# Nanobody substitutions against a Rhodococcus calpastatin

The starting design is a nanobody (VHH) modelled against calpastatin from an unclassified Rhodococcus.

Target sequence: MEYDLQRFVDAQDPVWDTVRAELKTGRKSTHWMWFVFPQLAGLGRSVTAQHFGIADRVEAQMYLSHEVLGPRLRKAAAMVAKIADGTAADIFGYPDDLKLQSSMTLFAEVDPGIPVFGEVLQKYYDGKPDERTIDLLDD

Starting nanobody: QLQLVESGGGLVQAGGSLRLSCTASGSSIVMGWFRQGPGKEREFVAVIWWAIGVTYYVDSVKGRFTISRDNAKNTLYLQMNSLKSEDTAVYYCAAQQNDKTEEFDYWGKGTRVTVSS

Predicted starting complex, target first:
């Protein structure tokens, strides 16, 4: 309704091959975190964090159901889950490692039937969710 | 130390156009334009995510202003059309060099735009 999911498609399309290549090597080296692993808008204050922030549970559900964005998110998360070596900090660097936790928490809460988000949380965060994301979703 | 130098400001009649430029001394992940009108707080105008070319505008300038970039020259542009008196402000170029902070860390000195009726 007031959601503009196309903003994510527009941001991802120019760099999607780069994103996959970096995830395949197990090291993020270019800047795509905000729009590939999005988090709730309430977690950040910058123009970038607000523009690529997921507004609420409804937008997160629409994101997962989107014919382009849903499959891309599941693919990216699966690639992360399969990286052989390194911590989230080794792979993504600070503070992107925290953004990964926030993003995986969001989508695991929105659709528990999709196991890969919880698998990333288990592998890199001992199964611990991002508590701020949980709190914002309970509002 | 990233340096940002704006140019292109001036006096223009309402309905007219101006093009602002901002030359950067190095690369950034996000660059944008902010403005501060007389007696007002600095406000966001437009931003471009440098690598992907995606843009975003404050509602009051949509359809009138176009932000763009020239990678080869490390130069940011703001094409301002259909100018209104409320667009009168000092326009600042701003940049976020990396994603370790969530803020624009580097600012130009500004260029004045005055729209006369």
């Amino acid at each position: 309704m007031e959601y503009d999911l196309q903003r994510f498609v527009d941001a991802q399309d120019p760099v999607w091959d780069t994103v996959r290549a970096e995830l395949k090597t197990g090291r993020k080296s270019t800047h795509w975190m905000w729009f590939v692993f999005p988090q709730l808008a309430g977690l950040g204050r910058s123009v970038t964090a607000q523009h690529f922030g997921i507004a609420d549970r409804v937008e997160a559900q629409m994101y997962l159901s989107h014919e382009v964005l849903g499959p891309r998110l599941r693919k990216a998360a699966a690639m992360v889950a399969k990286i052989a070596d390194g911590t989230a900090a080794d792979i993504f660097g600070y503070p992107d490692d925290l953004k990964l936790q926030s993003s995986m928490t969001l989508f695991a809460e929105v659709d528990p039937g999709i196991p890969v988000f919880g698998e990333v949380l288990q592998k890199y965060y001992d199964g611990k969710p991002d508590e701020r994301t949980i709190d914002l979703l309970d509002d | 130390q990233l340096q940002l130098v704006e140019s292109g400001g001036g006096l223009v009649q309402a309905g007219g156009s101006l093009r602002l430029s901002c030359t950067a001394s190095g690369s950034s992940i996000v660059m944008g334009w902010f403005r501060q009108g007389p007696g007002k707080e600095r406000e966001f105008v437009a931003v471009i995510w440098w690598a992907i070319g995606v843009t975003y505008y404050v509602d009051s300038v949509k359809g009138r202003f176009t932000i763009s970039r020239d990678n080869a020259k490390n130069t940011l542009y703001l094409q301002m059309n259909s100018l209104k008196s409320e667009d009168t402000a000092v326009y600042y170029c701003a940049a976020q060099q990396n994603d370790k902070t969530e803020e624009f860390d580097y600012w130009g000195k500004g260029t004045r735009v005055t729209v006369s009726s």

Nothing here is measured: structures and binding effects alike are computational predictions. Numbering is sequential along each chain, not by an antibody scheme, and residues belong to the binder unless marked as the target's.

W49 hydrogen-bonds to target T48 and lies against target H51 and F52. Nearby, I52 and V54 meet target A11, while F44 and V47 cover the target's own V47. I29 and D99 touch target H31 and W34, D99 also forms a salt bridge with target K28, and E102 rests on target S46.

## E102→Y

The glutamate against target S46 becomes tyrosine. Following this substitution, the complex is predicted to be less stable. Y102 only grazes target S46 and P95, suggesting that a ring fits this spot poorly.

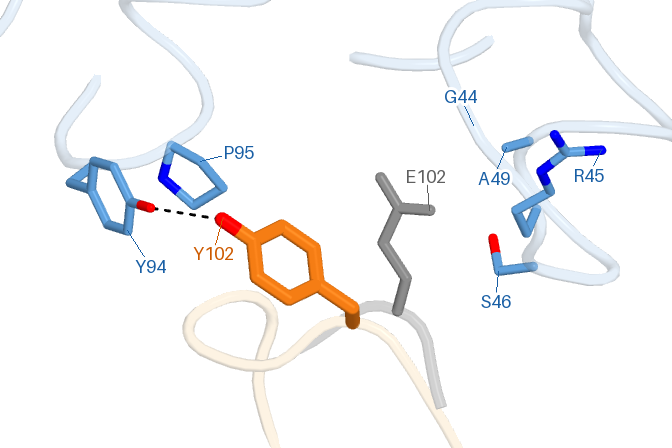
E102→Y near target S46 and P95, with the old side chain gray, the new one orange and target residues blue. Throughout, dashed lines are the polar contacts of just the one model drawn; only those that persist from model to model count as bonds in the text.

## I29→G/W49→F/D99→S/E102→D

Four side chains shrink: I29 and D99 at target H31 and W34, W49 at target T48, H51 and F52, and E102 at target S46. This mutant's predicted binding underperforms the incumbent, still the starting design.

F49 reaches target W34 and F35, and D102 pairs with target K99. However, G29 gives up most of its packing, and S99 loses the salt bridge to target K28. The losses may outweigh the gains, though no single substitution can be blamed.

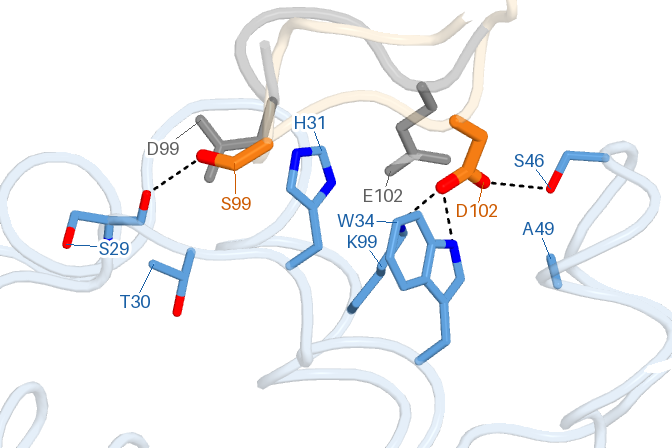
D99→S and E102→D near target H31, W34 and K99, with the old binder laid onto the new pose.

## I29→L/V30→I/Y56→F/K100→S

I29 touches target H31 and W34, and Y56 touches target H51, while V30 and K100 just brush target T48 and P95, respectively. Bearing these substitutions, the binder is predicted to bind more strongly, and it becomes the incumbent.

F56 spans target V47, T48 and H51, S100 settles against target P95, and L29 keeps target H31. W49 trades its hydrogen bond and its target H51 contact for target W34 and F35. Better nonpolar packing is a plausible explanation, but credit belongs to the set.

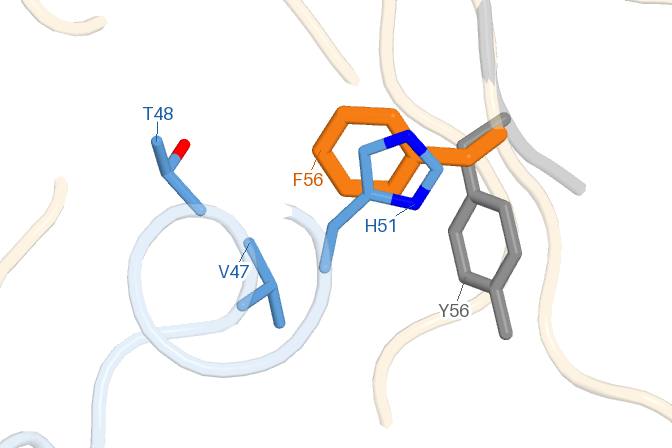
Y56→F beside target V47, T48 and H51.

## V47→L

The binder's V47, now barely reaching target V47, gains a carbon. The mutant is expected to bind less avidly than the incumbent. Leucine does make firmer contact with that valine, so the contacts do not explain the loss.

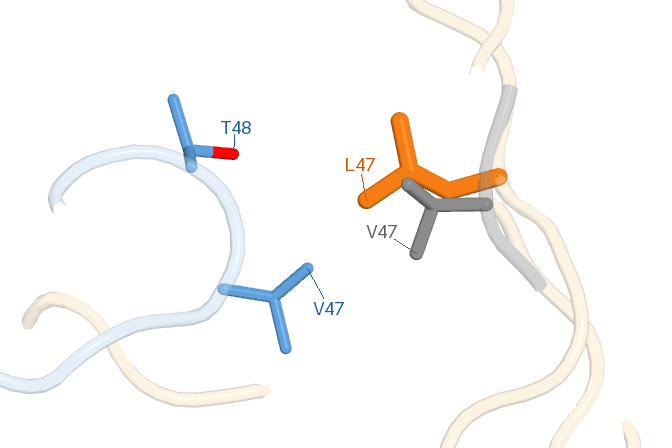
Binder V47→L beside target V47 and T48.

## V47→I/I52→M/V54→A/F56→M

V47 skims target V47, I52 meets target P14, V54 meets target A11, and F56 covers target V47, T48 and H51. Following these substitutions, the modelled complex is far less stable. No reliable pose emerges, perhaps because several hydrophobic contacts change shape at once.

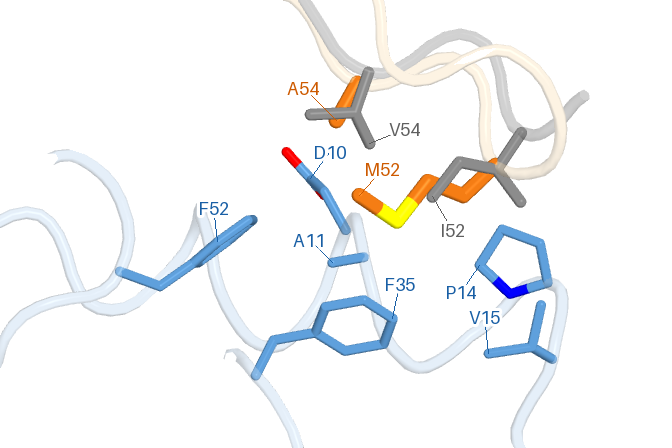
I52→M and V54→A with target A11, P14, V15 and F35.

## D99→Y

In the incumbent, D99 sits against target H31 and W34, with a hydrogen bond to the first and a backbone hydrogen bond to the second. The tyrosine mutant's predicted binding falls short of the incumbent's.

Y99 bonds to target D96 instead, and E102 exchanges its bonds to the target backbone for a salt bridge with target K99. The new polar contacts apparently fail to replace the old ones.

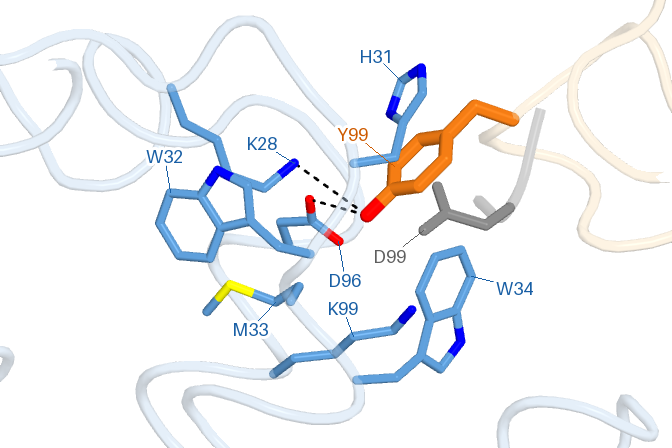
D99→Y among target H31, W34, D96 and K99.

## D99→S

The same aspartate, bonded to target H31 and W34, becomes serine. With this substitution, the binder is predicted to bind less strongly. Serine keeps the bond to target H31 but loses the backbone bond to target W34, so satisfying the histidine seems insufficient.

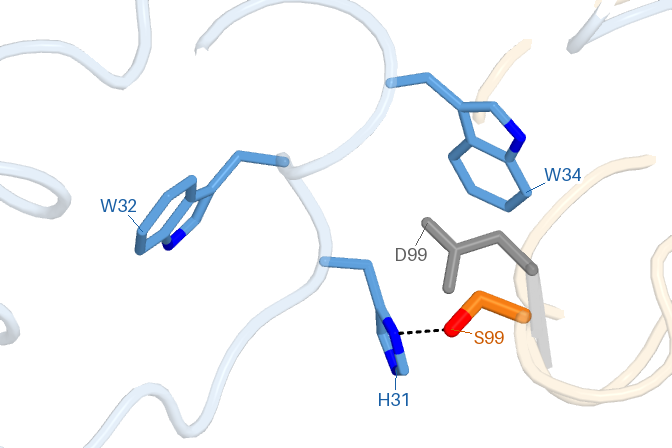
D99→S beside target H31, W32 and W34.

## D99→L

Leucine offers target H31 and W34 roughly the aspartate's shape without its polarity. This mutant is expected to bind less avidly than the incumbent.

Packing survives, but both hydrogen bonds go. As with tyrosine and serine, I52 also slips off target P14. Together, these mutants suggest that aspartate's short, polar side chain helps set the binder's position.

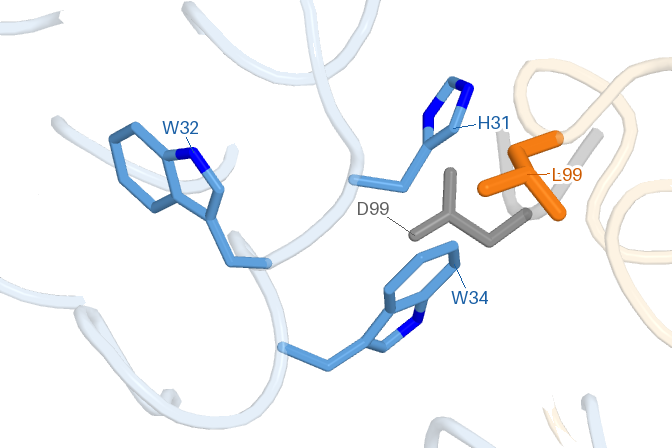
D99→L beside target H31, W32 and W34.

## E102→W

E102 now hydrogen-bonds to target S46 and to the backbone of target R45 and S46. After the change to tryptophan, the computed complex is much less stable. W102 leans on target S46 and K99 without those bonds. As with tyrosine, a bulky ring probably suits this polar loop poorly.

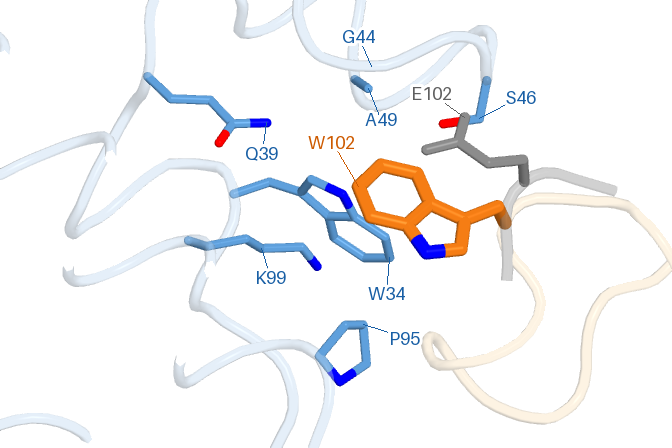
E102→W near target S46, P95 and K99.

## V54→W

The small valine against target A11 becomes tryptophan. Predicted binding trails the incumbent's by a wide margin. The binder cannot be placed with confidence, possibly because there is too little room beside the target helix.

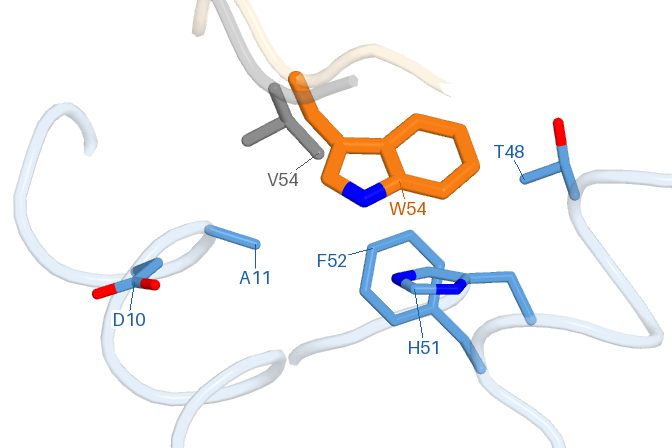
V54→W with target D10, A11, H51 and F52.

## F56→E

A carboxylate replaces the ring covering target V47, T48 and H51. Carrying this substitution, the binder is predicted to hold the target less strongly. E56 retains only target H51, and W49 leaves target W34 and F35. A charged group is likely a poor cover for the methyl groups of valine and threonine.

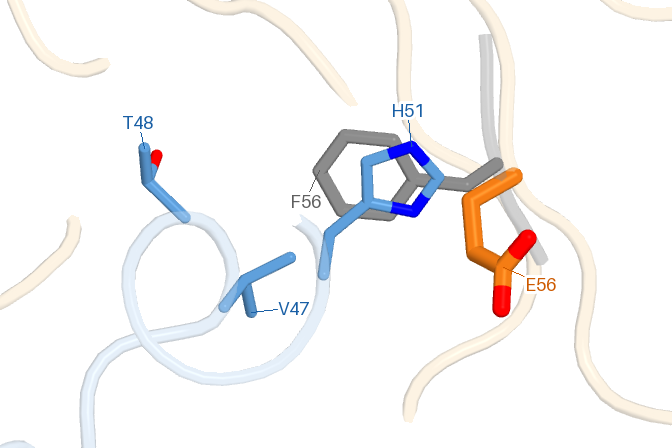
F56→E beside target V47, T48 and H51.

## W49→L

W49 lies among target W34, F35, T48 and F52. The leucine mutant is expected to bind more avidly than the incumbent, and takes its place.

L49 touches only target F52, while I30 gains target W34. The smaller hydrophobe may let its neighbours seat better, although the contacts alone do not establish that.

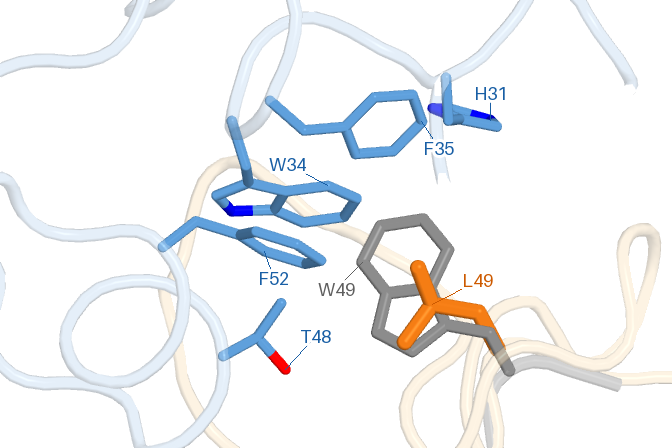
W49→L among target W34, F35, T48 and F52.

## A51→W

A51 makes no steady contact with the target. Following its replacement by tryptophan, the complex is predicted to be more stable, and this substitution is carried forward too.

W51 lies against target H31, W34 and F35 and hydrogen-bonds to the backbone of target H31, while I52 regains target A11. The indole seems well matched here, offering both an aromatic face and a hydrogen-bond donor.

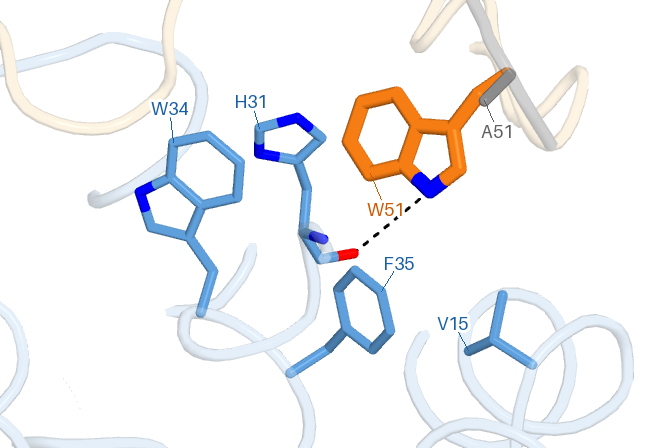
A51→W near target V15, H31, W34 and F35.

## L29→F/I30→N/D99→Y/S100→N

L29 touches target H31, I30 touches target W34 and T48, D99 bonds to target H31, and S100 skims target Y94 and P95. In predicted binding, this mutant greatly underperforms the incumbent.

N30 loses most of the isoleucine's packing, Y99 again bonds to target D96, and I52 leaves target A11 and P14. D99→Y is unfavorable alone in an earlier background and may contribute, but the effects cannot be separated.

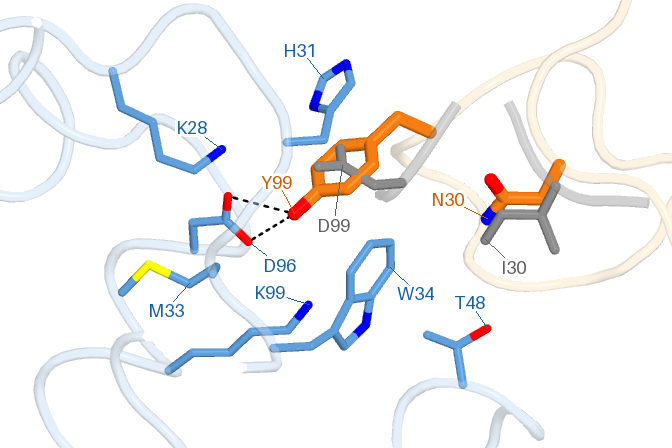
D99→Y and I30→N near target H31, W34, T48 and D96.

## E103→D

E103, with no lasting target contact, is shortened by a carbon. The resulting binder is predicted to bind with about the same strength, so the incumbent stays.

D103 finds no steady partner either. Its neighbour E102 loses the bonds to the backbone of target R45 and S46, which suggests that those bonds are not decisive by themselves.

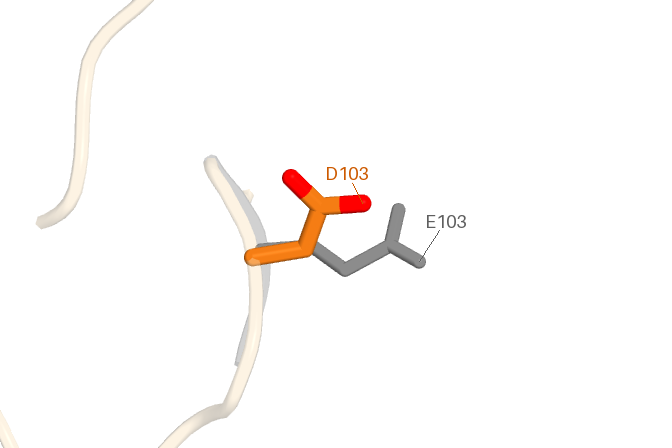
E103→D, with no target residue close enough to draw.

## L49→E

The leucine against target F52 becomes glutamate. This mutant is expected to bind far less avidly than the incumbent. There is no trustworthy pose to inspect, but burying a charge against an aromatic patch would probably be costly.

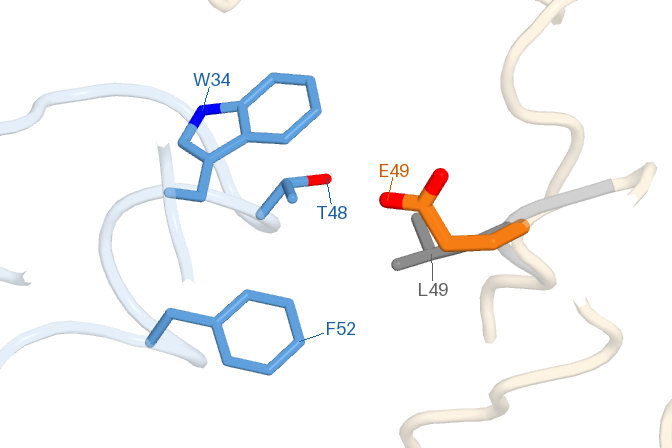
L49→E near target W34, T48 and F52, with the mutant laid onto the earlier design's pose.

## I52→W

I52 nestles against target A11, P14 and F35. With tryptophan there, the modelled complex is far less stable.

W52 moves to target V15, T18 and T30 and bonds to the backbone of target H31. Meanwhile W51 loses its hold on that histidine, and L49 leaves target F52. The added bulk appears to displace its neighbours.

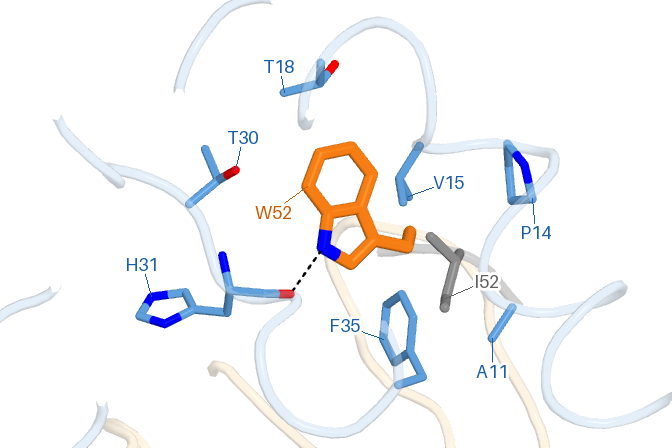
I52→W among target A11, P14, V15, T18, T30 and H31.

## The final design and what this target wants

The best design carries I29→L/V30→I/W49→L/A51→W/Y56→F/K100→S. It is predicted to bind far better than the start, with a confidently modelled interface.

Final sequence: QLQLVESGGGLVQAGGSLRLSCTASGSSLIMGWFRQGPGKEREFVAVILWWIGVTFYVDSVKGRFTISRDNAKNTLYLQMNSLKSEDTAVYYCAAQQNDSTEEFDYWGKGTRVTVSS

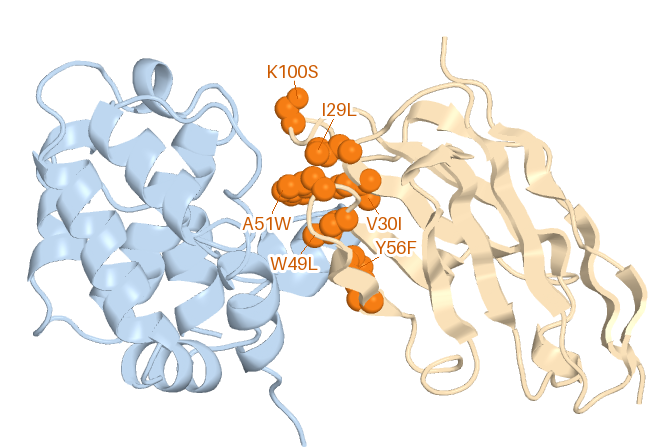
The whole final complex, with the target pale blue, the binder pale orange and side chains that differ from the start as orange spheres.

The predictions favor a largely hydrophobic face with carefully placed bulk. The clearest evidence supports tryptophan at 51, against target H31, W34 and F35, and leucine at 49, against target F52. Compact I52 and V54 suit the surface around target A11, and F56 covers target V47, T48 and H51. L29, I30 and S100 are supported only as a group with F56.

At the polar positions, the predictions favor keeping aspartate at 99, bonded to target H31, and glutamate at 102, beside target R45 and S46. They disfavor glutamate at 49 or 56, tryptophan at 52 or 54, large aromatics at 102 and leucine at binder position 47.